Scientist: The target is a VOC domain-containing protein from the Rhizobium/Agrobacterium group, possibly just one domain of it, and the binder is a nanobody.

Target: MAFESILAGIAVADMQRARVWYSAFFDREPDRVPMATDMEWDFPGGSTVQVFKDEDRAGSSSATLVPDDLDAELARLAELGHQPKERSSGKFEVAIFEDMDGNRLVLAEPA

Starting nanobody: EVQLVESGGGVVQPGGSLRLSCVASRISVSIRIMAWYRQTPGNQRDWLATINSRGITAYADSVKGRFTVSRDNAKNTVYLQMNSLRPEDTALYYCRDENNHYWGQGTLVTVSS

Modelled complex:
Amino acid sequence: MAFESILAGIAVADMQRARVWYSAFFDREPDRVPMATDMEWDFPGGSTVQVFKDEDRAGSSSATLVPDDLDAELARLAELGHQPKERSSGKFEVAIFEDMDGNRLVLAEPA
Amino acid sequence: EVQLVESGGGVVQPGGSLRLSCVASRISVSIRIMAWYRQTPGNQRDWLATINSRGITAYADSVKGRFTVSRDNAKNTVYLQMNSLRPEDTALYYCRDENNHYWGQGTLVTVSS
């Protein structure tokens, strides 16, 4: 395989507003800020969420996050005042959150 | 039902100051990411300022140095202190809960000579 990792891109309108939101959602500061219009969080297994400035595309991105324990993560987020916009059950348990621009953060775990 | 109620708007001369309040019910501002926006007719709402649960703030360039967001957890209230007001600051001002996207109904600020 020629590709070794993946970054999930999330377009936002303002980097300062987004940093406050995502640092709270992920409960940590970005792992790196390669330039003024790009900040990144790394996750186990070599994946990365890349939040970048693009006013025209802000709110149109979607990323699926696979927690090691969905119920624990939902409880943590609820304590920080985050409630999911949508929940569903089936082959996967799914909870969907929206960031401040309306980008979708999908938390999913096999049922 | 979650409610955010803005107040403190009014008519002010250029160079003046106003303090807006946003009183929340059914949510605690102490644990939320709270923000201020404004809107002029025919335009989208513009983000102005954000404050998180740890007191970390961010501001739009257009208001940085003139506007200050703050919070009083005991009163479950978020404030926007607006100094050095200009005619282009005339707008309807909204408070927003950034975690779950609740909006207030707005308070009007008019800056005119």

How does it sit?

Colleague: All structures and binding outcomes here come from computer models, not measurements. Numbering runs sequentially along each chain, without an antibody scheme.

The nanobody's Ile33, Thr50, Asn52 and Ala58 cover a target helix bearing Gln16, Val20, Trp21 and Ala24, while framework Tyr37 and Trp47 meet the target's Arg17. Its CDR3 hydrogen-bonds to the target backbone at Leu80, Gln83, Asp99 and Met100.

Scientist: What does I31P do in CDR1?

Colleague: It is expected to help, and becomes the best design so far. The binder's Ile31 only grazes the target's Glu79 to Gly81, whereas proline rests against Leu80, and binder Ile33 gains contact with target Val20. The rigid ring may steady the loop.

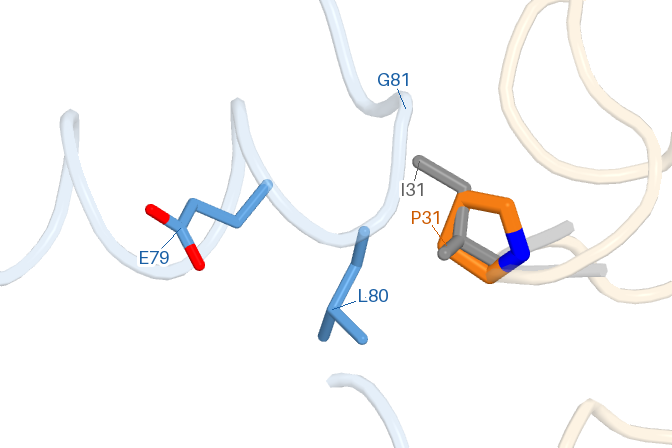
I31P near target Glu79, Leu80 and Gly81, with the old side chain gray, the new orange and the target blue. These views use one predicted model apiece and draw its polar contacts as dashes; a bond that most other predictions lack is treated as absent in the text.

Scientist: And N99T+H101N in CDR3?

Colleague: Predicted affinity decreases sharply. The binder's Asn99 hydrogen-bonds to the target's Leu80 and His82, while threonine merely lies against Gly81 and His82. Asn101 keeps histidine's bond to target Asp99 but loses its contact with target Glu98. Either loss could matter.

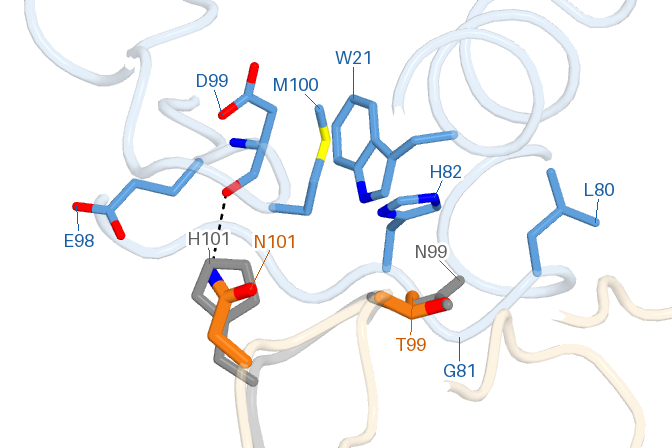
N99T+H101N near target Leu80, His82, Glu98 and Asp99.

Scientist: What about P31I+E98V?

Colleague: The calculation strongly disfavors it, and finds no reliable placement. The binder gives up Pro31, which meets target Leu80, and Glu98, whose backbone bonds to target Trp21. Valine retains that backbone but removes a negative charge near target Arg17, a possible cost.

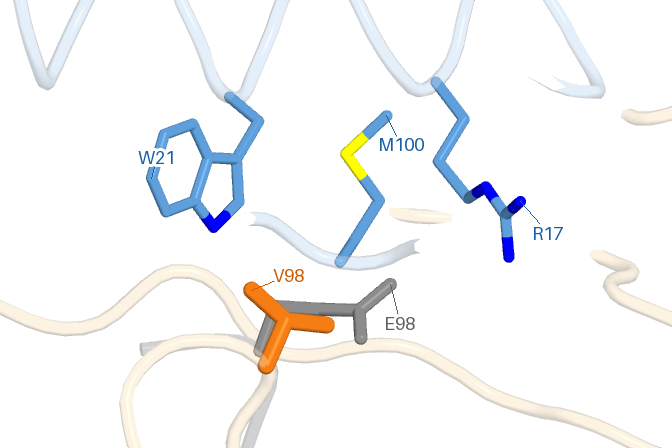
E98V overlaid on the earlier pose, near target Arg17, Trp21 and Met100.

Scientist: How does N52D+N99Y fare?

Colleague: It is expected to be a stronger binder, so both mutations carry forward. In CDR2, Asp52 touches target Val20 as asparagine does. Tyr99 trades hydrogen bonds for packing against target Leu80 and His82, and binder Asn100 stops leaning on target Gln83. The ring may compensate, but neither mutation is isolated.

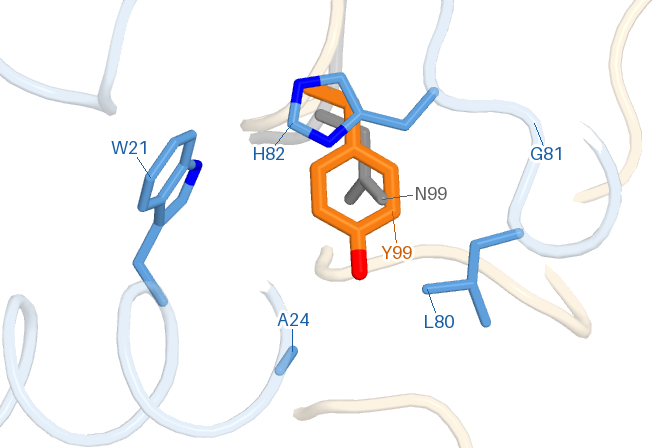
N99Y near target Leu80, Gly81 and His82.

Scientist: What happens with R96V+E98R?

Colleague: Binding becomes much less likely, by the model, and the complex is uncertain. The binder's Arg96 sits near the like-charged target Arg17, but also bonds to the backbone of target Met100. Valine's side chain cannot hydrogen-bond, and Arg98 probably brings repulsion back while displacing a glutamate that contacts Met100.

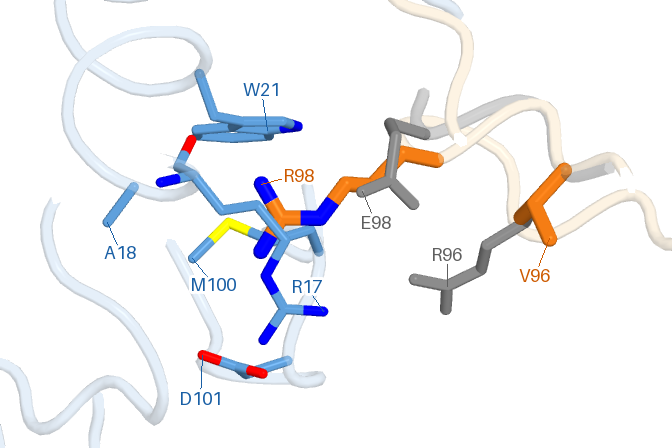
R96V+E98R overlaid on the earlier pose, near target Arg17, Trp21 and Met100.

Scientist: And P31A+I56P?

Colleague: That is expected to hurt badly. Alanine only brushes the target's Leu80, and binder Arg32 loses its bond to target Gly81, although Asn100 gains one there. The binder's position 56 has no lasting contact either way, but proline might distort CDR2.

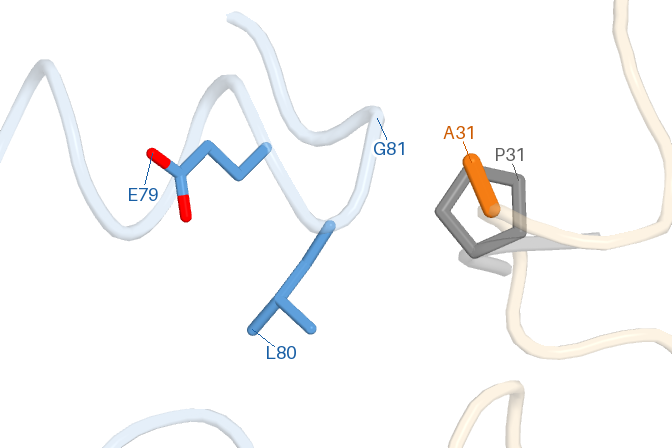
P31A near target Glu79, Leu80 and Gly81.

Scientist: What does D52I+Y99E do?

Colleague: It is expected to be a far weaker binder, with no dependable pose. It replaces the aspartate beside target Val20 and the ring against Leu80 and His82. A charge may be hard to bury in the ring's place, though Ile52 could share the blame.

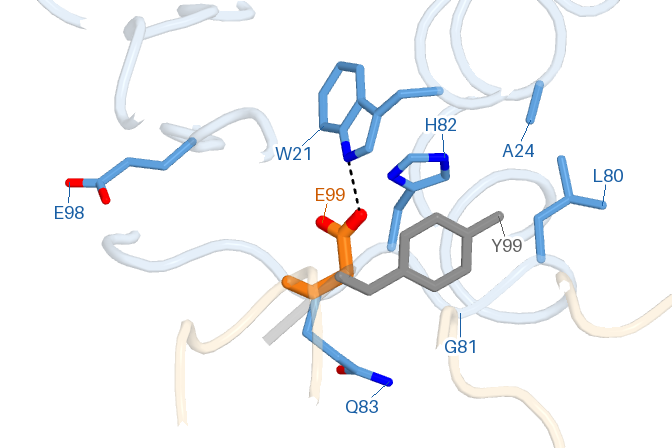
Y99E near target Leu80, Gly81 and His82.

Scientist: How about R32N+N100E?

Colleague: Predicted affinity decreases steeply. The binder's Arg32 lies on target Gly81 and bonds to its backbone, while the shorter asparagine hardly reaches. Glu100 exchanges a bond to target Gln83 for packing there, plus a backbone bond and salt bridge with Lys85. The pair loses despite those additions.

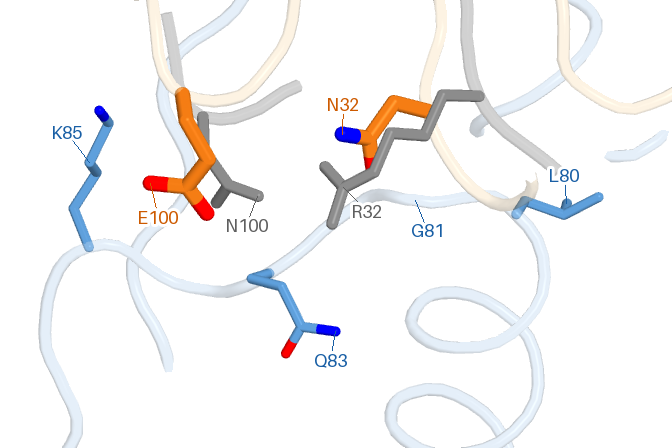
R32N+N100E near target Gly81, Gln83 and Lys85.

Scientist: And Y99N+N100E?

Colleague: This pair is favored by the calculation and becomes the best design so far. Asn99 restores hydrogen bonds to target Leu80 and His82. Glu100 packs against Gln83 and bonds through its backbone to Lys85, without a salt bridge, while binder Ile33 leaves target Val20. Since glutamate is acceptable here, R32N is the likelier problem in the previous variant, though position 99 also differs.

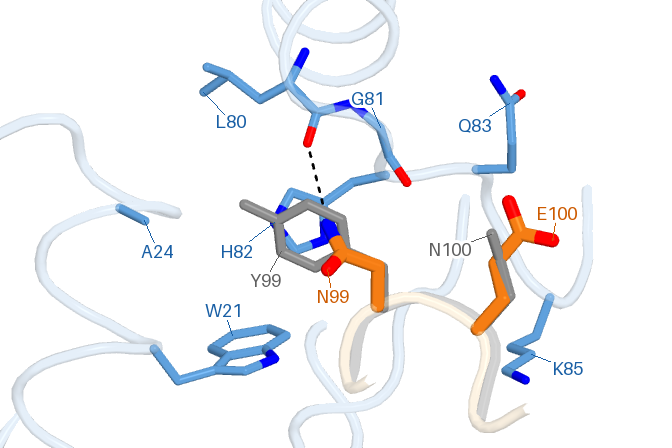
Y99N+N100E near target Leu80, His82, Gln83 and Lys85.

Scientist: What about T50I+I56V in CDR2?

Colleague: Predicted affinity increases, and both are kept. The binder's Thr50 contacts target Val20, whereas isoleucine reaches Arg17 too. Position 56 only skims Val20 before and after. Added nonpolar contact at 50 is a plausible cause, though the mutations come together.

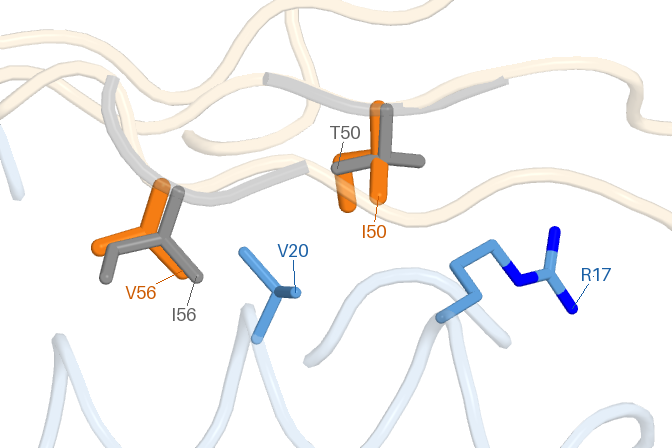
T50I+I56V near target Arg17 and Val20.

Scientist: How does I33V+I50M compare?

Colleague: It is much less likely to bind, by the model. The binder's Ile33 fits against target Trp21 and Ala24, but valine, one carbon smaller, loses Trp21 and scarcely meets Ala24. Met50 retains Arg17 and Val20, so the contacts point toward position 33.

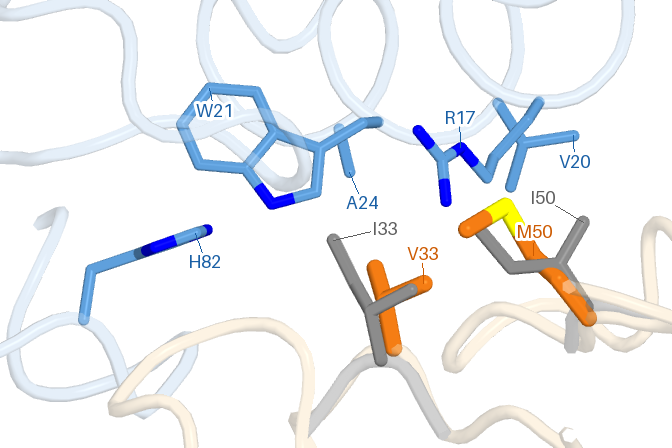
I33V+I50M near target Arg17, Val20, Trp21 and Ala24.

Scientist: And P31I+R32H?

Colleague: Predicted affinity is about unchanged, so the best design so far stays. Ile31 keeps proline's contact with target Leu80 but not Gly81. His32 packs on Gly81 and bonds to its backbone, where arginine now makes only faint contact. Binder Trp47 and Glu100 also add contacts. These gains may offset losing proline, which is evidently not indispensable.

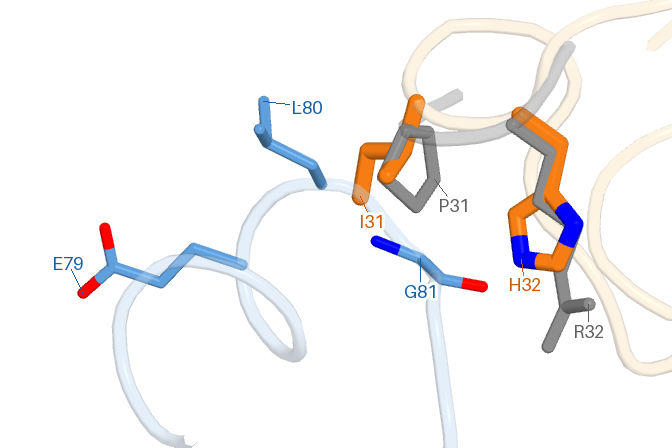
P31I+R32H near target Glu79, Leu80 and Gly81.

Scientist: What comes of I33S+I50W?

Colleague: It is expected to be a much weaker binder. Small, polar Ser33 loses target Trp21 and Ala24. Trp50 still meets Arg17 and Val20, but the nanobody shifts, perhaps because of the extra bulk. Its Tyr37, Asp52 and Ala58 let go of the helix, and its Asp46 approaches the like-charged target Asp14.

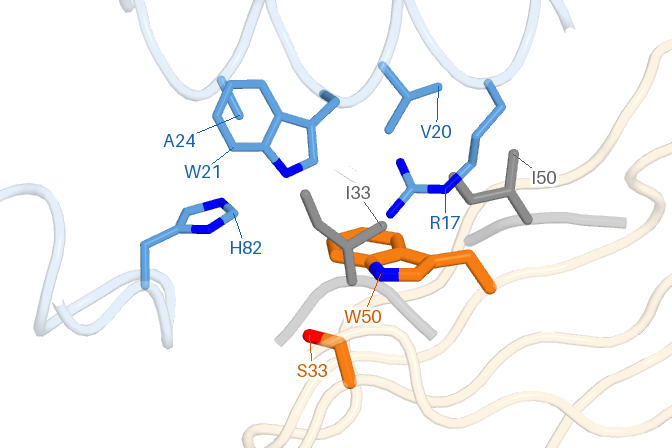
I33S+I50W near target Arg17, Val20, Trp21 and Ala24.

Scientist: And P31V+A58P?

Colleague: The calculation heavily disfavors it. Valine barely reaches target Leu80 and Gly81, where proline sits snugly. Pro58 keeps Gln16 and adds Val20, but binder Lys64 loses its bond to Gln16, and Ile33 moves from Ala24 to Val20. Two salt bridges also appear, so the contacts don't fully explain the drop.

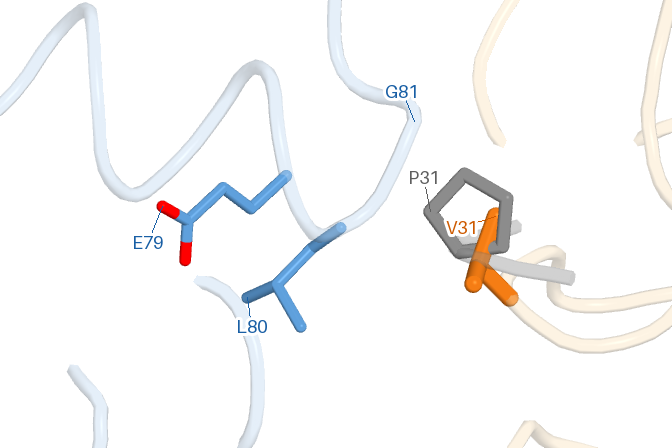
P31V near target Glu79, Leu80 and Gly81.

Scientist: What does P31R+I50R do?

Colleague: Predicted affinity decreases greatly, and no convincing complex emerges. Long, charged side chains replace the binder's compact contacts with target Leu80 and Val20. Arg50 would also face target Arg17, so repulsion may contribute.

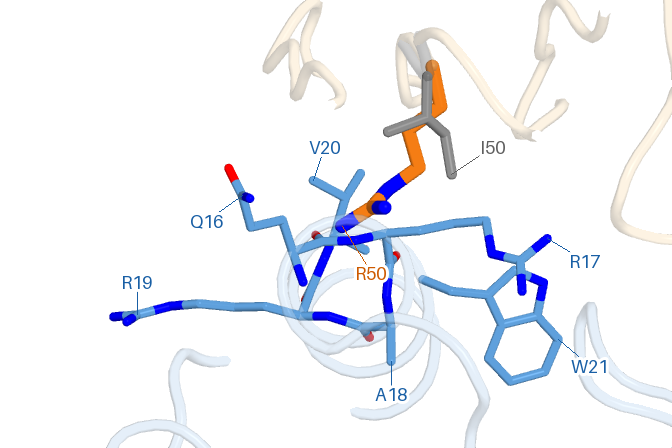
I50R overlaid on the earlier pose, near target Arg17 and Val20.

Scientist: How about I33L+E98F?

Colleague: It is expected to hurt severely, again without a trustworthy pose. Leucine branches differently from isoleucine and may fit target Trp21 and Ala24 poorly. Phenylalanine puts an uncharged ring where the binder's Glu98 meets target Trp21 and Met100. Their effects cannot be separated.

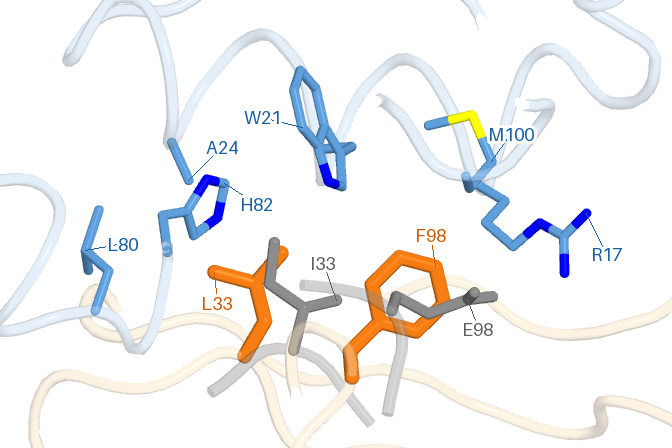
I33L+E98F near target Trp21, Ala24 and Met100.

Scientist: Which design comes out best overall?

Colleague: The one carrying I31P+T50I+N52D+I56V+N100E, with Asn99 restored. It is expected to be a far stronger binder than the start, and its modeled interface is confident.

Final nanobody: EVQLVESGGGVVQPGGSLRLSCVASRISVSPRIMAWYRQTPGNQRDWLAIIDSRGVTAYADSVKGRFTVSRDNAKNTVYLQMNSLRPEDTALYYCRDENEHYWGQGTLVTVSS

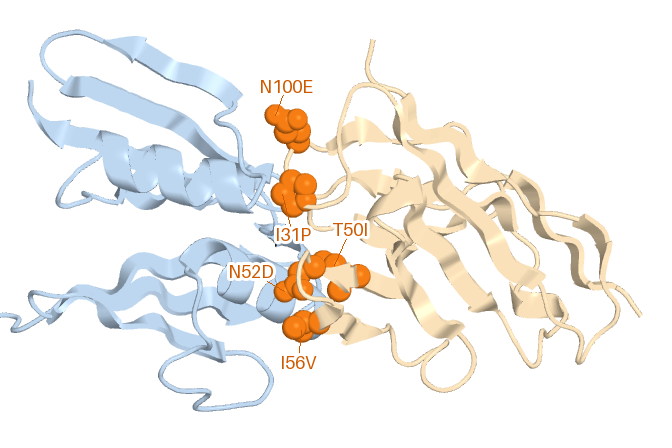
The final complex, with the target pale blue, the binder pale orange and side chains differing from the start as orange spheres.

Scientist: So what does this target want from a binder?

Colleague: The predictions favor medium-sized nonpolar side chains on its helix: binder Ile33 against Trp21 and Ala24, and Ile50 against Arg17 and Val20, with Tyr37 and Trp47 flanking Arg17. Near the target's Leu80 and Gly81, they favor binder Pro31, the only mutation assessed alone, although Ile31 with His32 does about as well.

In CDR3, they favor keeping the binder's Arg96, Glu98 and His101, which meet the target's Trp21 and Glu98 to Met100. Binder position 99 suits asparagine's hydrogen bonds or tyrosine's packing at target His82, and binder Glu100 fits along Gln83 and Lys85.

They argue against shrinking or reshaping the binder's Ile33, replacing its Glu98, putting tryptophan or arginine at 50, or placing proline at 56 or 58. Each warning comes from paired mutations, so the blame remains uncertain.